# Substitutions in a minibinder against AnoR

The target is the transcriptional activator protein AnoR from Palleronia, and the sequence used may represent one domain of it.

Target sequence: MNSHLSAREGLDIALRHLDALAPSGYAIILHLRGLSCRMVERTYPVKWVKQYNENGYALRDPVVGWCMEHTGLLRWSDPALPDPYDIMGQAARHGLKFGASVSLGPRQCRSVISVARADRELTDDENAHFEEISRTIHGMFPLNLSLSRKQTEALVRLATGMRTKQAADSLGISDSAFKFRIRTAREKLNARTTAEAIQRAKDYNLI

The site spans helices, strands and loops, mixing nonpolar patches with charged side chains. A 77-residue minibinder meets it with two helices, a short strand and adjoining loops.

Starting binder sequence: MGLLDFDDPDDQRKFINPIKVLYVLLAAEKKGKPNGGSKRVWLERDYSPEEEAEILKKEFKKYKPIYEKADKKVLKR

A model of the two together, with the target as the first chain:
């Protein structure tokens, strides 16, 4: 039964556990790759999210800097973490007084996850659980998975029930060019069949 | 004070990676509910290395003066 959970359903479960550790909210940047990423979510107070974006605080946020250069868990209170622009003081005014961040994955596919609370530090046990949840979230989607527009178009056509020739004609390409798009999409999805590729693409929100 | 050099590895580590973070956070804000609370926003864009480099040059030029001005204000606090 549990083997039938989609990646989206598994993500929802993991995020409920994360929320329990984060009374002031959490933030996720999932699989940052160049100028894109798979997903962003911030449950912080809306005024803080707006202030953070409007002032470009990411450019000076010591937690962001650390997470781009290192992996692992960082307590925001770490004395080796200088904050000369007082980003954390600004966050504290919005109830983000204590917190921790986890940085995961290779530099080319980095996930950054943070939890915040207003009342106290997370305990060592809470941070261990936070790391476990973060590894689950990060690993729930393949690290190097993106599909080109051409690959997406091809998979969508087959997913709607078209046969290869019909699909190729609808895109104005040869059968062999269409099959190449499907084969390369399968390789990216690590799928052995076209049906498996379609299902994985749907599960990963690529189509 | 020196001009930020897009090709300098130290500038790349110190500034370019945070610029990438800001870029995706702003993209998420644009795609999500503008004035609502938190929202899960799925972002997927396939940039060529050439597109990425061109965008980063523009973003770098955009933020350099703001970054330097903020340094002065933070030191005065």
């Amino acid at each position: 039964m549990n083997s039938h959970l989609s990646a989206r359903e598994g993500l929802d479960i993991a995020l409920r556990h994360l929320d329990a550790l984060a009374p002031s909210g959490y933030a996720i940047i999932l699989h940052l790759r160049g100028l894109s990423c798979r997903m962003v979510e911030r449950t912080y107070p809306v005024k803080w999210v707006k202030q953070y974006n409007e002032n470009g605080y990411a450019l000076r946020d010591p937690v962001v800097g650390w997470c781009m250069e290192h992996t692992g868990l960082l307590r925001w209170s770490d004395p080796a973490l200088p904050d000369p622009y007082d980003i954390m003081g600004q966050a504290a005014r919005h109830g983000l007084k204590f917190g921790a961040s986890v940085s995961l994955g290779p530099r080319q596919c980095r996930s950054v996850i943070s939890v915040a609370r207003a009342d106290r530090e997370l305990t060592d046990d809470e941070n261990a659980h936070f790391e476990e949840i973060s590894r689950t979230i990060h690993g729930m989607f393949p690290l190097n998975l993106s599909l080109s527009r051409k690959q997406t178009e091809a998979l969508v056509r087959l997913a709607t029930g078209m046969r290869t020739k019909q699909a190729a004609d609808s895109l104005g390409i040869s059968d062999s060019a269409f099959k190449f798009r499907i084969r390369t999409a399968r390789e990216k999805l690590n799928a052995r069949t076209t049906a498996e590729a379609i299902q994985r693409a749907k599960d990963y929100n690529l189509i | 004070m020196g001009l930020l050099d897009f090709d300098d590895p130290d500038d790349q580590r110190k500034f370019i990676n945070p610029i990438k973070v800001l870029y995706v956070l702003l993209a998420a804000e644009k795609k999500g509910k503008p004035n609502g609370g938190s929202k899960r926003v799925w972002l997927e864009r396939d940039y060529s290395p050439e597109e990425e480099a061109e965008i980063l040059k523009k973003e770098f030029k955009k933020y350099k003066p703001i970054y330097e001005k903020a340094d002065k204000k933070v030191l005065k606090r």

The binder's first helix lies across target Leu35, Leu59, Val64 and Met68. Its strand and the following loop form backbone hydrogen bonds with target Val40 and Arg38, while its second helix reaches target Leu35, Arg60 and Tyr85. All structures and shifts in binding here come from computation, not measurement. Each mutant is built on and compared with the reference, the best design so far.

## 1. R13L

R13L leaves computed binding about where it was. Binder Arg13, in the first helix, only grazes target Glu69, and leucine makes no lasting contact. So marginal an interaction appears to contribute little, and the starting design remains the reference.

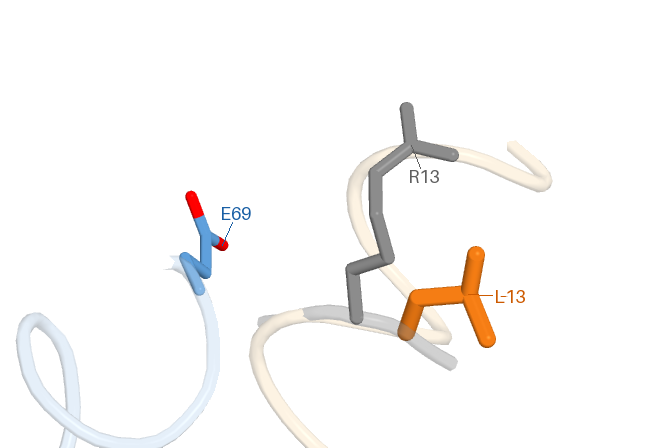
R13L beside target Glu69, with the old side chain in gray, the new one in orange and the target's residues in blue. Only one of the repeated predictions is pictured each time, with dashes for its possible hydrogen bonds; the text follows the consensus of the predictions, so the two can differ.

## 2. L26K

The L26K mutant is predicted to bind better. Both side chains rest against target Asn53 from the first helix. Nearby, the backbone of binder Leu25 gains a hydrogen bond to that asparagine, while binder Ile19 loses contact with target Leu59. Lysine may suit a polar neighbor better than leucine, or the helix may settle differently. This mutant becomes the reference.

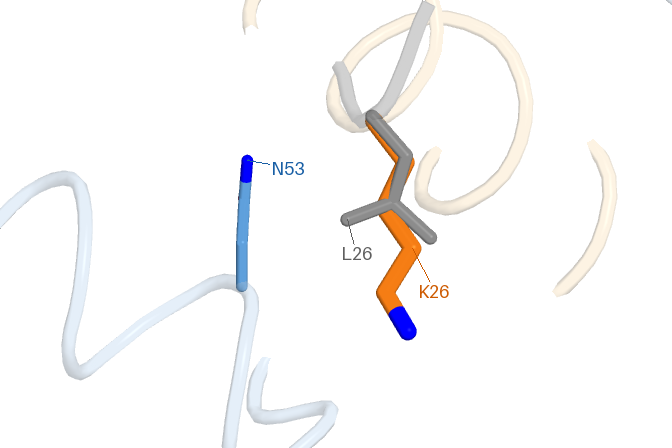
L26K next to target Asn53.

## 3. R40L, R45M and Y63I

Together, R40L, R45M and Y63I are expected to hurt. On the binder's strand, Leu40 still touches target Met39 and Glu41 but cannot form arginine's salt bridges to target Asp12 and Glu41. In the binder's loop, Met45 keeps the backbone hydrogen bond to target Ser36 and also leans on it. Ile63, in the second helix, takes over tyrosine's contact with target Leu59, and binder Arg13 parts from target Glu69.

Lost charge pairing or the smaller side chain at position 63 could contribute, but no single substitution can be blamed. None is kept.

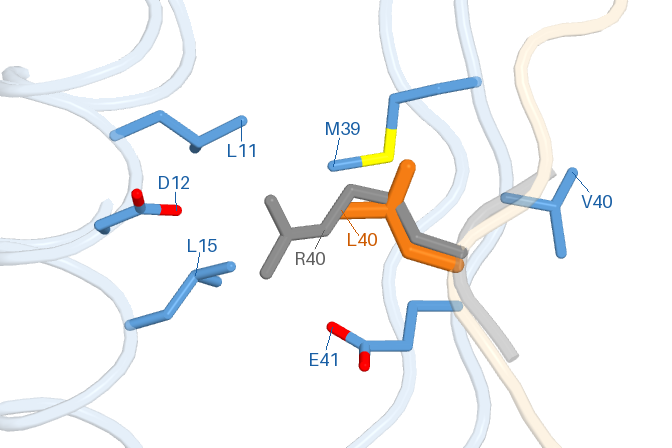
R40L near target Asp12, Met39 and Glu41.

## 4. E44A

With E44A, predicted binding holds steady. In the reference, binder Glu44 sits in the loop after the strand and contacts target Leu206. Alanine only brushes that area, while binder Asp46 gains a salt bridge to target Lys188. The glutamate seems dispensable, or its loss is offset. The reference stands.

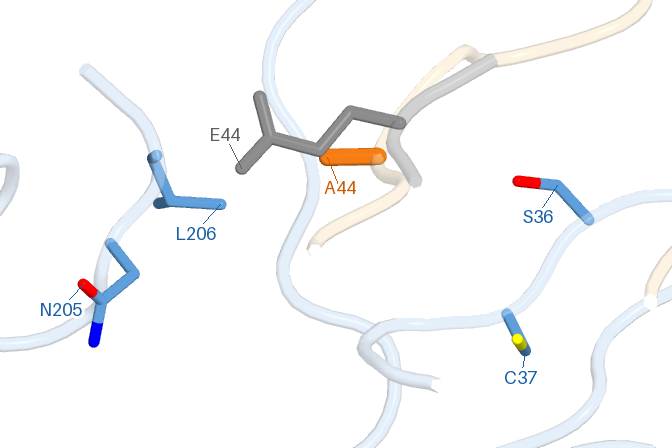
E44A with target Ser36, Cys37, Asn205 and Leu206.

## 5. E44Q

E44Q is expected neither to help nor to hurt. Glutamine retains the contact with target Leu206 and adds a hydrogen bond to the backbone of target Asn205. That bond may merely replace one with water, giving little net benefit. Binder Glu44 stays.

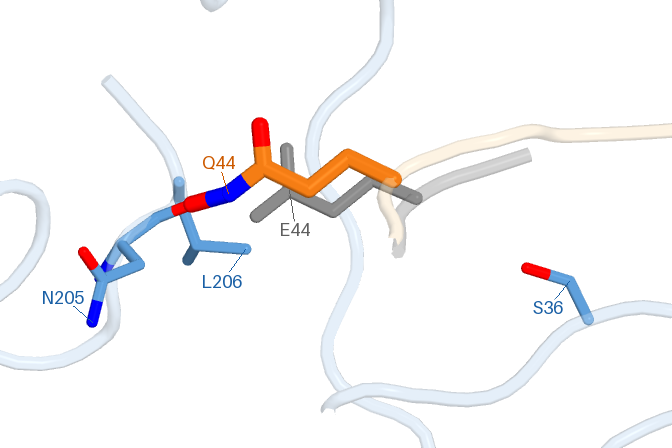
E44Q beside target Ser36, Asn205 and Leu206.

## 6. E52Q

Computed binding is essentially unchanged by E52Q. From the second helix, binder Glu52 touches target Gly34 and Leu35 and hydrogen-bonds to the latter's backbone. Glutamine preserves only the packing against the leucine, which suggests that the charge and hydrogen bond matter little. The substitution is not carried forward.

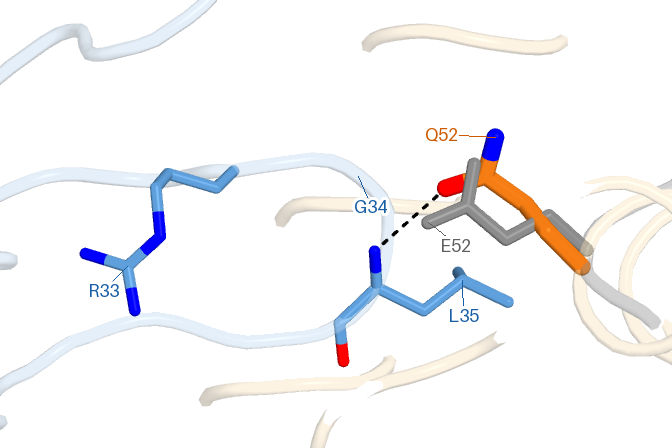
E52Q alongside target Arg33, Gly34 and Leu35.

## 7. L25F, R40K and D46T

The mutant combining L25F, R40K and D46T is predicted to bind about as well as the reference. In the first helix, binder Phe25 keeps leucine's contacts with target Ile29, Arg42 and Tyr52 and adds Val40, but loses the backbone hydrogen bonds to target Arg42 and Asn53. Binder Lys40 retains the salt bridge to target Asp12, gives up the one to Glu41 and reaches Leu15. Binder loop position 46 has no persistent contact as either residue.

Gains and losses may cancel, or each may be small. The reference is retained.

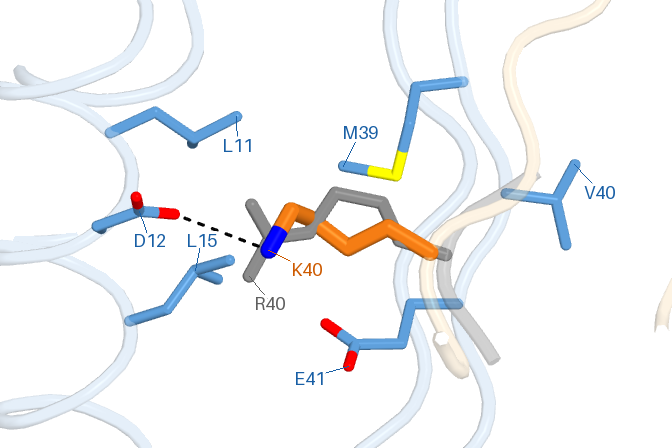
R40K among target Asp12, Leu15, Met39 and Glu41.

## 8. E44D

E44D makes no appreciable difference to predicted binding. Aspartate keeps the negative charge on a shorter side chain and only skims target Leu206, which glutamate contacts more fully. With alanine and glutamine also tolerated, this loop position appears undemanding. The reference keeps its glutamate.

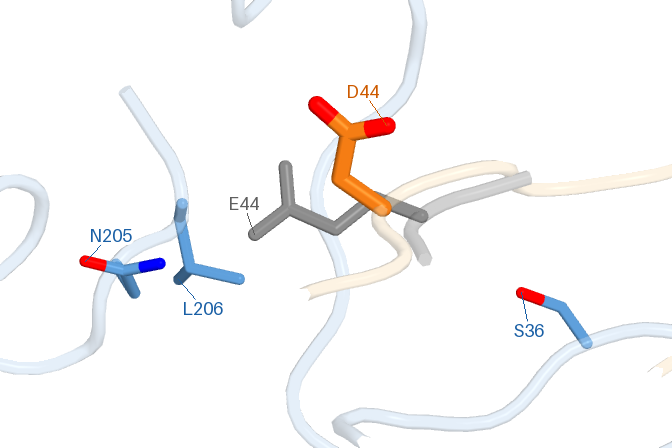
E44D near target Ser36, Asn205 and Leu206.

## 9. R40Q

R40Q is expected to give a binder of similar strength. Glutamine stays against target Met39 and Glu41 without the salt bridges to target Asp12 and Glu41. Those bridges therefore look optional, and their loss alone is unlikely to explain mutant 3. Leucine might be less welcome than glutamine beside these acids, but it is not tested alone. Binder Arg40 remains.

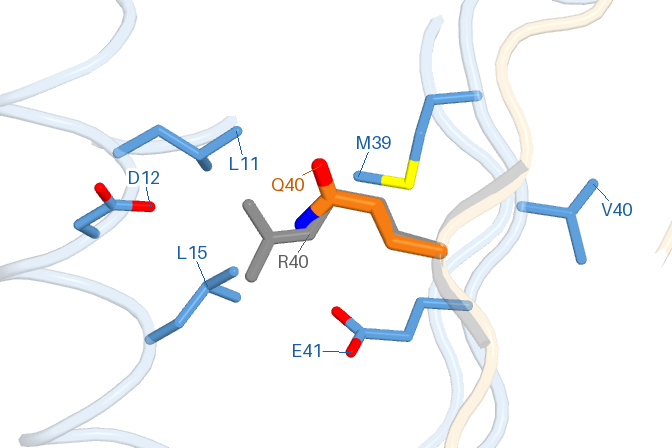
R40Q facing target Asp12, Met39 and Glu41.

## 10. L43D

Computed binding stays level with L43D. Binder Leu43, just past the strand, nestles against target Cys37 and Val40. Aspartate gives up that packing, but the main-chain pairing with target Arg38 survives, and a backbone hydrogen bond to target Ser36 appears. The backbone may matter more than the side chain here. The reference does not change.

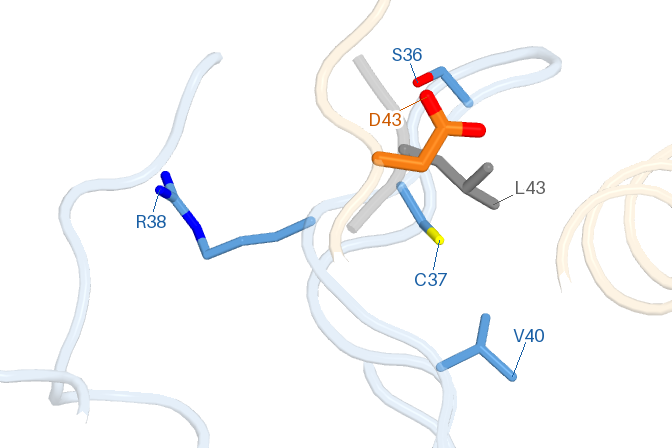
L43D with target Ser36, Cys37, Arg38 and Val40.

## 11. P18L, K26L and P34E

With P18L, K26L and P34E, all in the first helix, computed binding goes up. Binder Pro18 contacts target Leu59 in the reference, whereas Leu18 covers target Val64 as well. K26L restores the starting leucine against target Asn53, and the backbone bond from binder Leu25 to that asparagine disappears. Binder position 34 makes no stable contact before or after. Elsewhere, binder Leu3 settles onto target Pro84 and Tyr85, and binder Arg13 forms a salt bridge with target Glu69.

Proline lacks the backbone NH used in helical hydrogen bonding, so replacing it may steady the helix, and the added nonpolar contact may also help. The contributions cannot be separated. All three substitutions pass into the new reference.

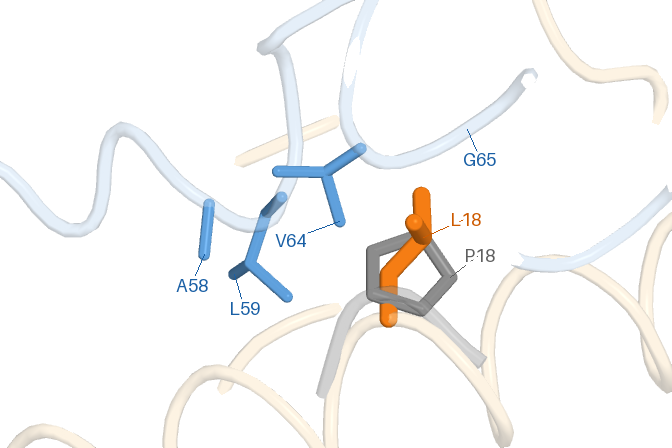
P18L beside target Ala58, Leu59, Val64 and Gly65.

## 12. D71K

The D71K mutant is expected to be a stronger binder. Binder Asp71, in the second helix, hydrogen-bonds to target Tyr85. Lysine hardly reaches that tyrosine, which instead gains a hydrogen bond with binder Tyr67. Since lysine adds no firm contact of its own, the benefit is probably indirect, perhaps a better seating of the helix. This mutant becomes the reference.

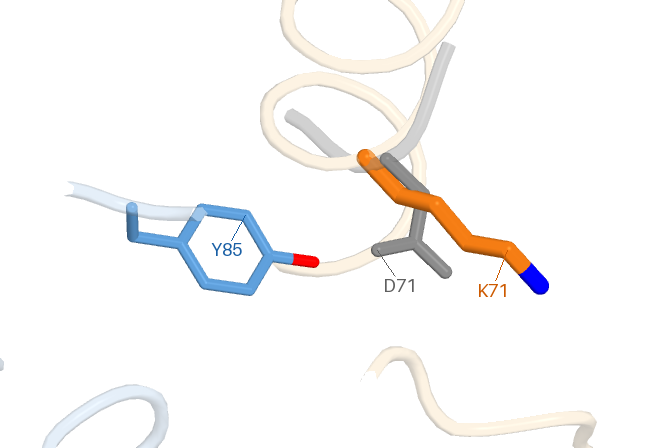
D71K next to target Tyr85.

## 13. I55K

I55K has little effect on computed binding. Like isoleucine, lysine lies against target Leu35 from the second helix, plausibly using the hydrocarbon part of its side chain. Binder Glu44 loses the salt bridge to target Arg38 that it has in this reference, at no evident net cost. Binder Ile55 is kept.

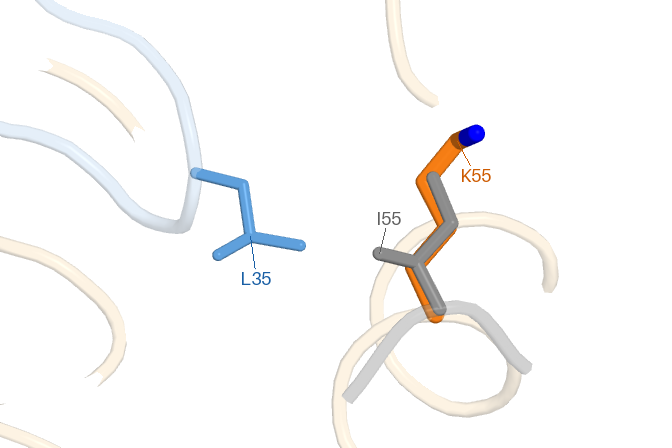
I55K beside target Leu35.

## 14. L25W

The L25W mutant is predicted to bind much like the reference. Tryptophan keeps contact with target Ile29 and Arg42 and extends to target Ala27, Val40 and Glu41. It loses target Tyr52 and the backbone hydrogen bond to target Arg42. As with phenylalanine in mutant 7, extra bulk seems to exchange contacts without improving the fit. Binder Leu25 stays.

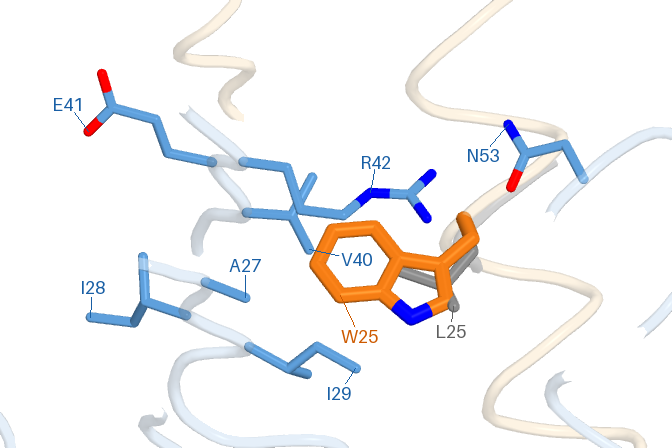
L25W among target Ala27, Ile29, Val40, Glu41 and Arg42.

## 15. L18H

Predicted binding barely moves with L18H. Histidine preserves the contacts with target Leu59 and Val64, adds Gly65, and hydrogen-bonds to the backbone of target Ala58 and Leu59. Polar contacts also reshuffle in the loop after the binder's strand. The new bonds may only repay the cost of taking a polar ring out of water. The reference keeps Leu18.

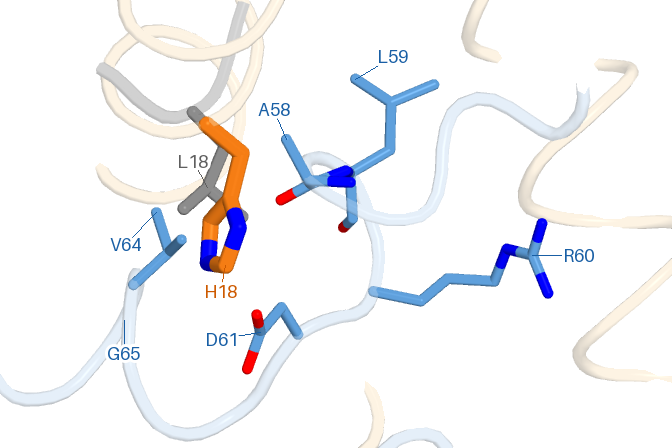
L18H with target Ala58, Leu59, Val64 and Gly65.

## 16. Y23F, E29M and E59L

Combined, Y23F, E29M and E59L are expected to be neutral. In the first helix, binder Phe23 meets target Leu35 as tyrosine does. Binder Met29 trades glutamate's hydrogen bond to target Asn53 for broader contact across target Val49, Lys50 and Asn53. Binder position 59, in the second helix, has no regular target partner either way. The added packing may balance the lost bond, although the effects are not isolated. None of these substitutions is adopted.

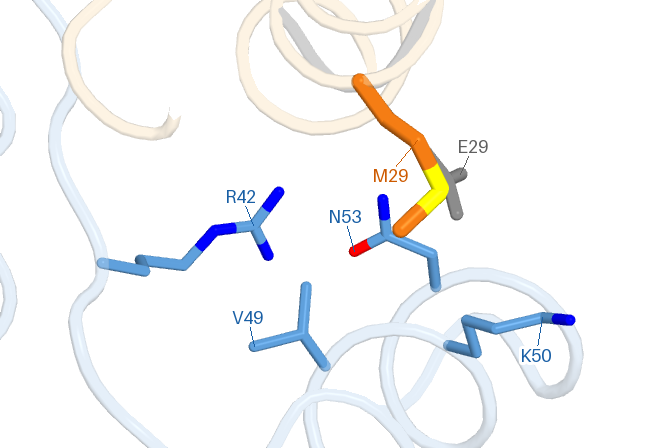
E29M near target Val49, Lys50 and Asn53.

## The resulting design

Mutant 12 ranks best and is predicted to bind far better than the starting design. It carries P18L, P34E and D71K, with position 26 back at leucine.

Final binder sequence: MGLLDFDDPDDQRKFINLIKVLYVLLAAEKKGKENGGSKRVWLERDYSPEEEAEILKKEFKKYKPIYEKAKKKVLKR

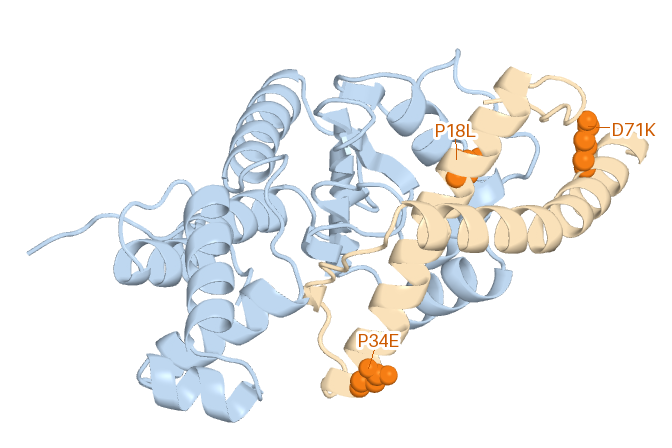
The whole final complex, with the target in pale blue, the binder in pale orange and the side chains that differ from the start as orange spheres.

## What AnoR wants from a binder

The predictions favor a first helix with a broad nonpolar face. Binder Leu18, Val21 and Leu22 cover the patch around target Leu59, Val64 and Met68, and binder Leu25 meets target Ile29 and Tyr52. Histidine at binder position 18 or tryptophan at 25 serves about equally well. Replacing the helix's prolines is favored as part of a combined change, and lysine at 26 is favored over leucine when tested alone in the starting design.

Along the strand, the favored models pair the backbones of binder Val41 and Leu43 with target Val40 and Arg38, and set the large ring of binder Trp42 against target Leu11, Met39 and Phe141. Binder Tyr23, Tyr47, Ile55 and Leu56 surround target Leu35 with aromatic and aliphatic surface. Several of these positions, including Trp42, are never varied, so their importance is inferred from structure alone. Near target Tyr85, the predictions prefer lysine to aspartate at binder position 71, with binder Tyr67 making the hydrogen bond.

Binder positions 13, 40, 44 and 52 each accept an uncharged residue, and extra bulk or an extra hydrogen bond does not reliably raise computed binding. The predictions argue against combining R40L, R45M and Y63I, which makes a long polar side chain at 40, arginine at 45 and tyrosine at 63 the safer choices.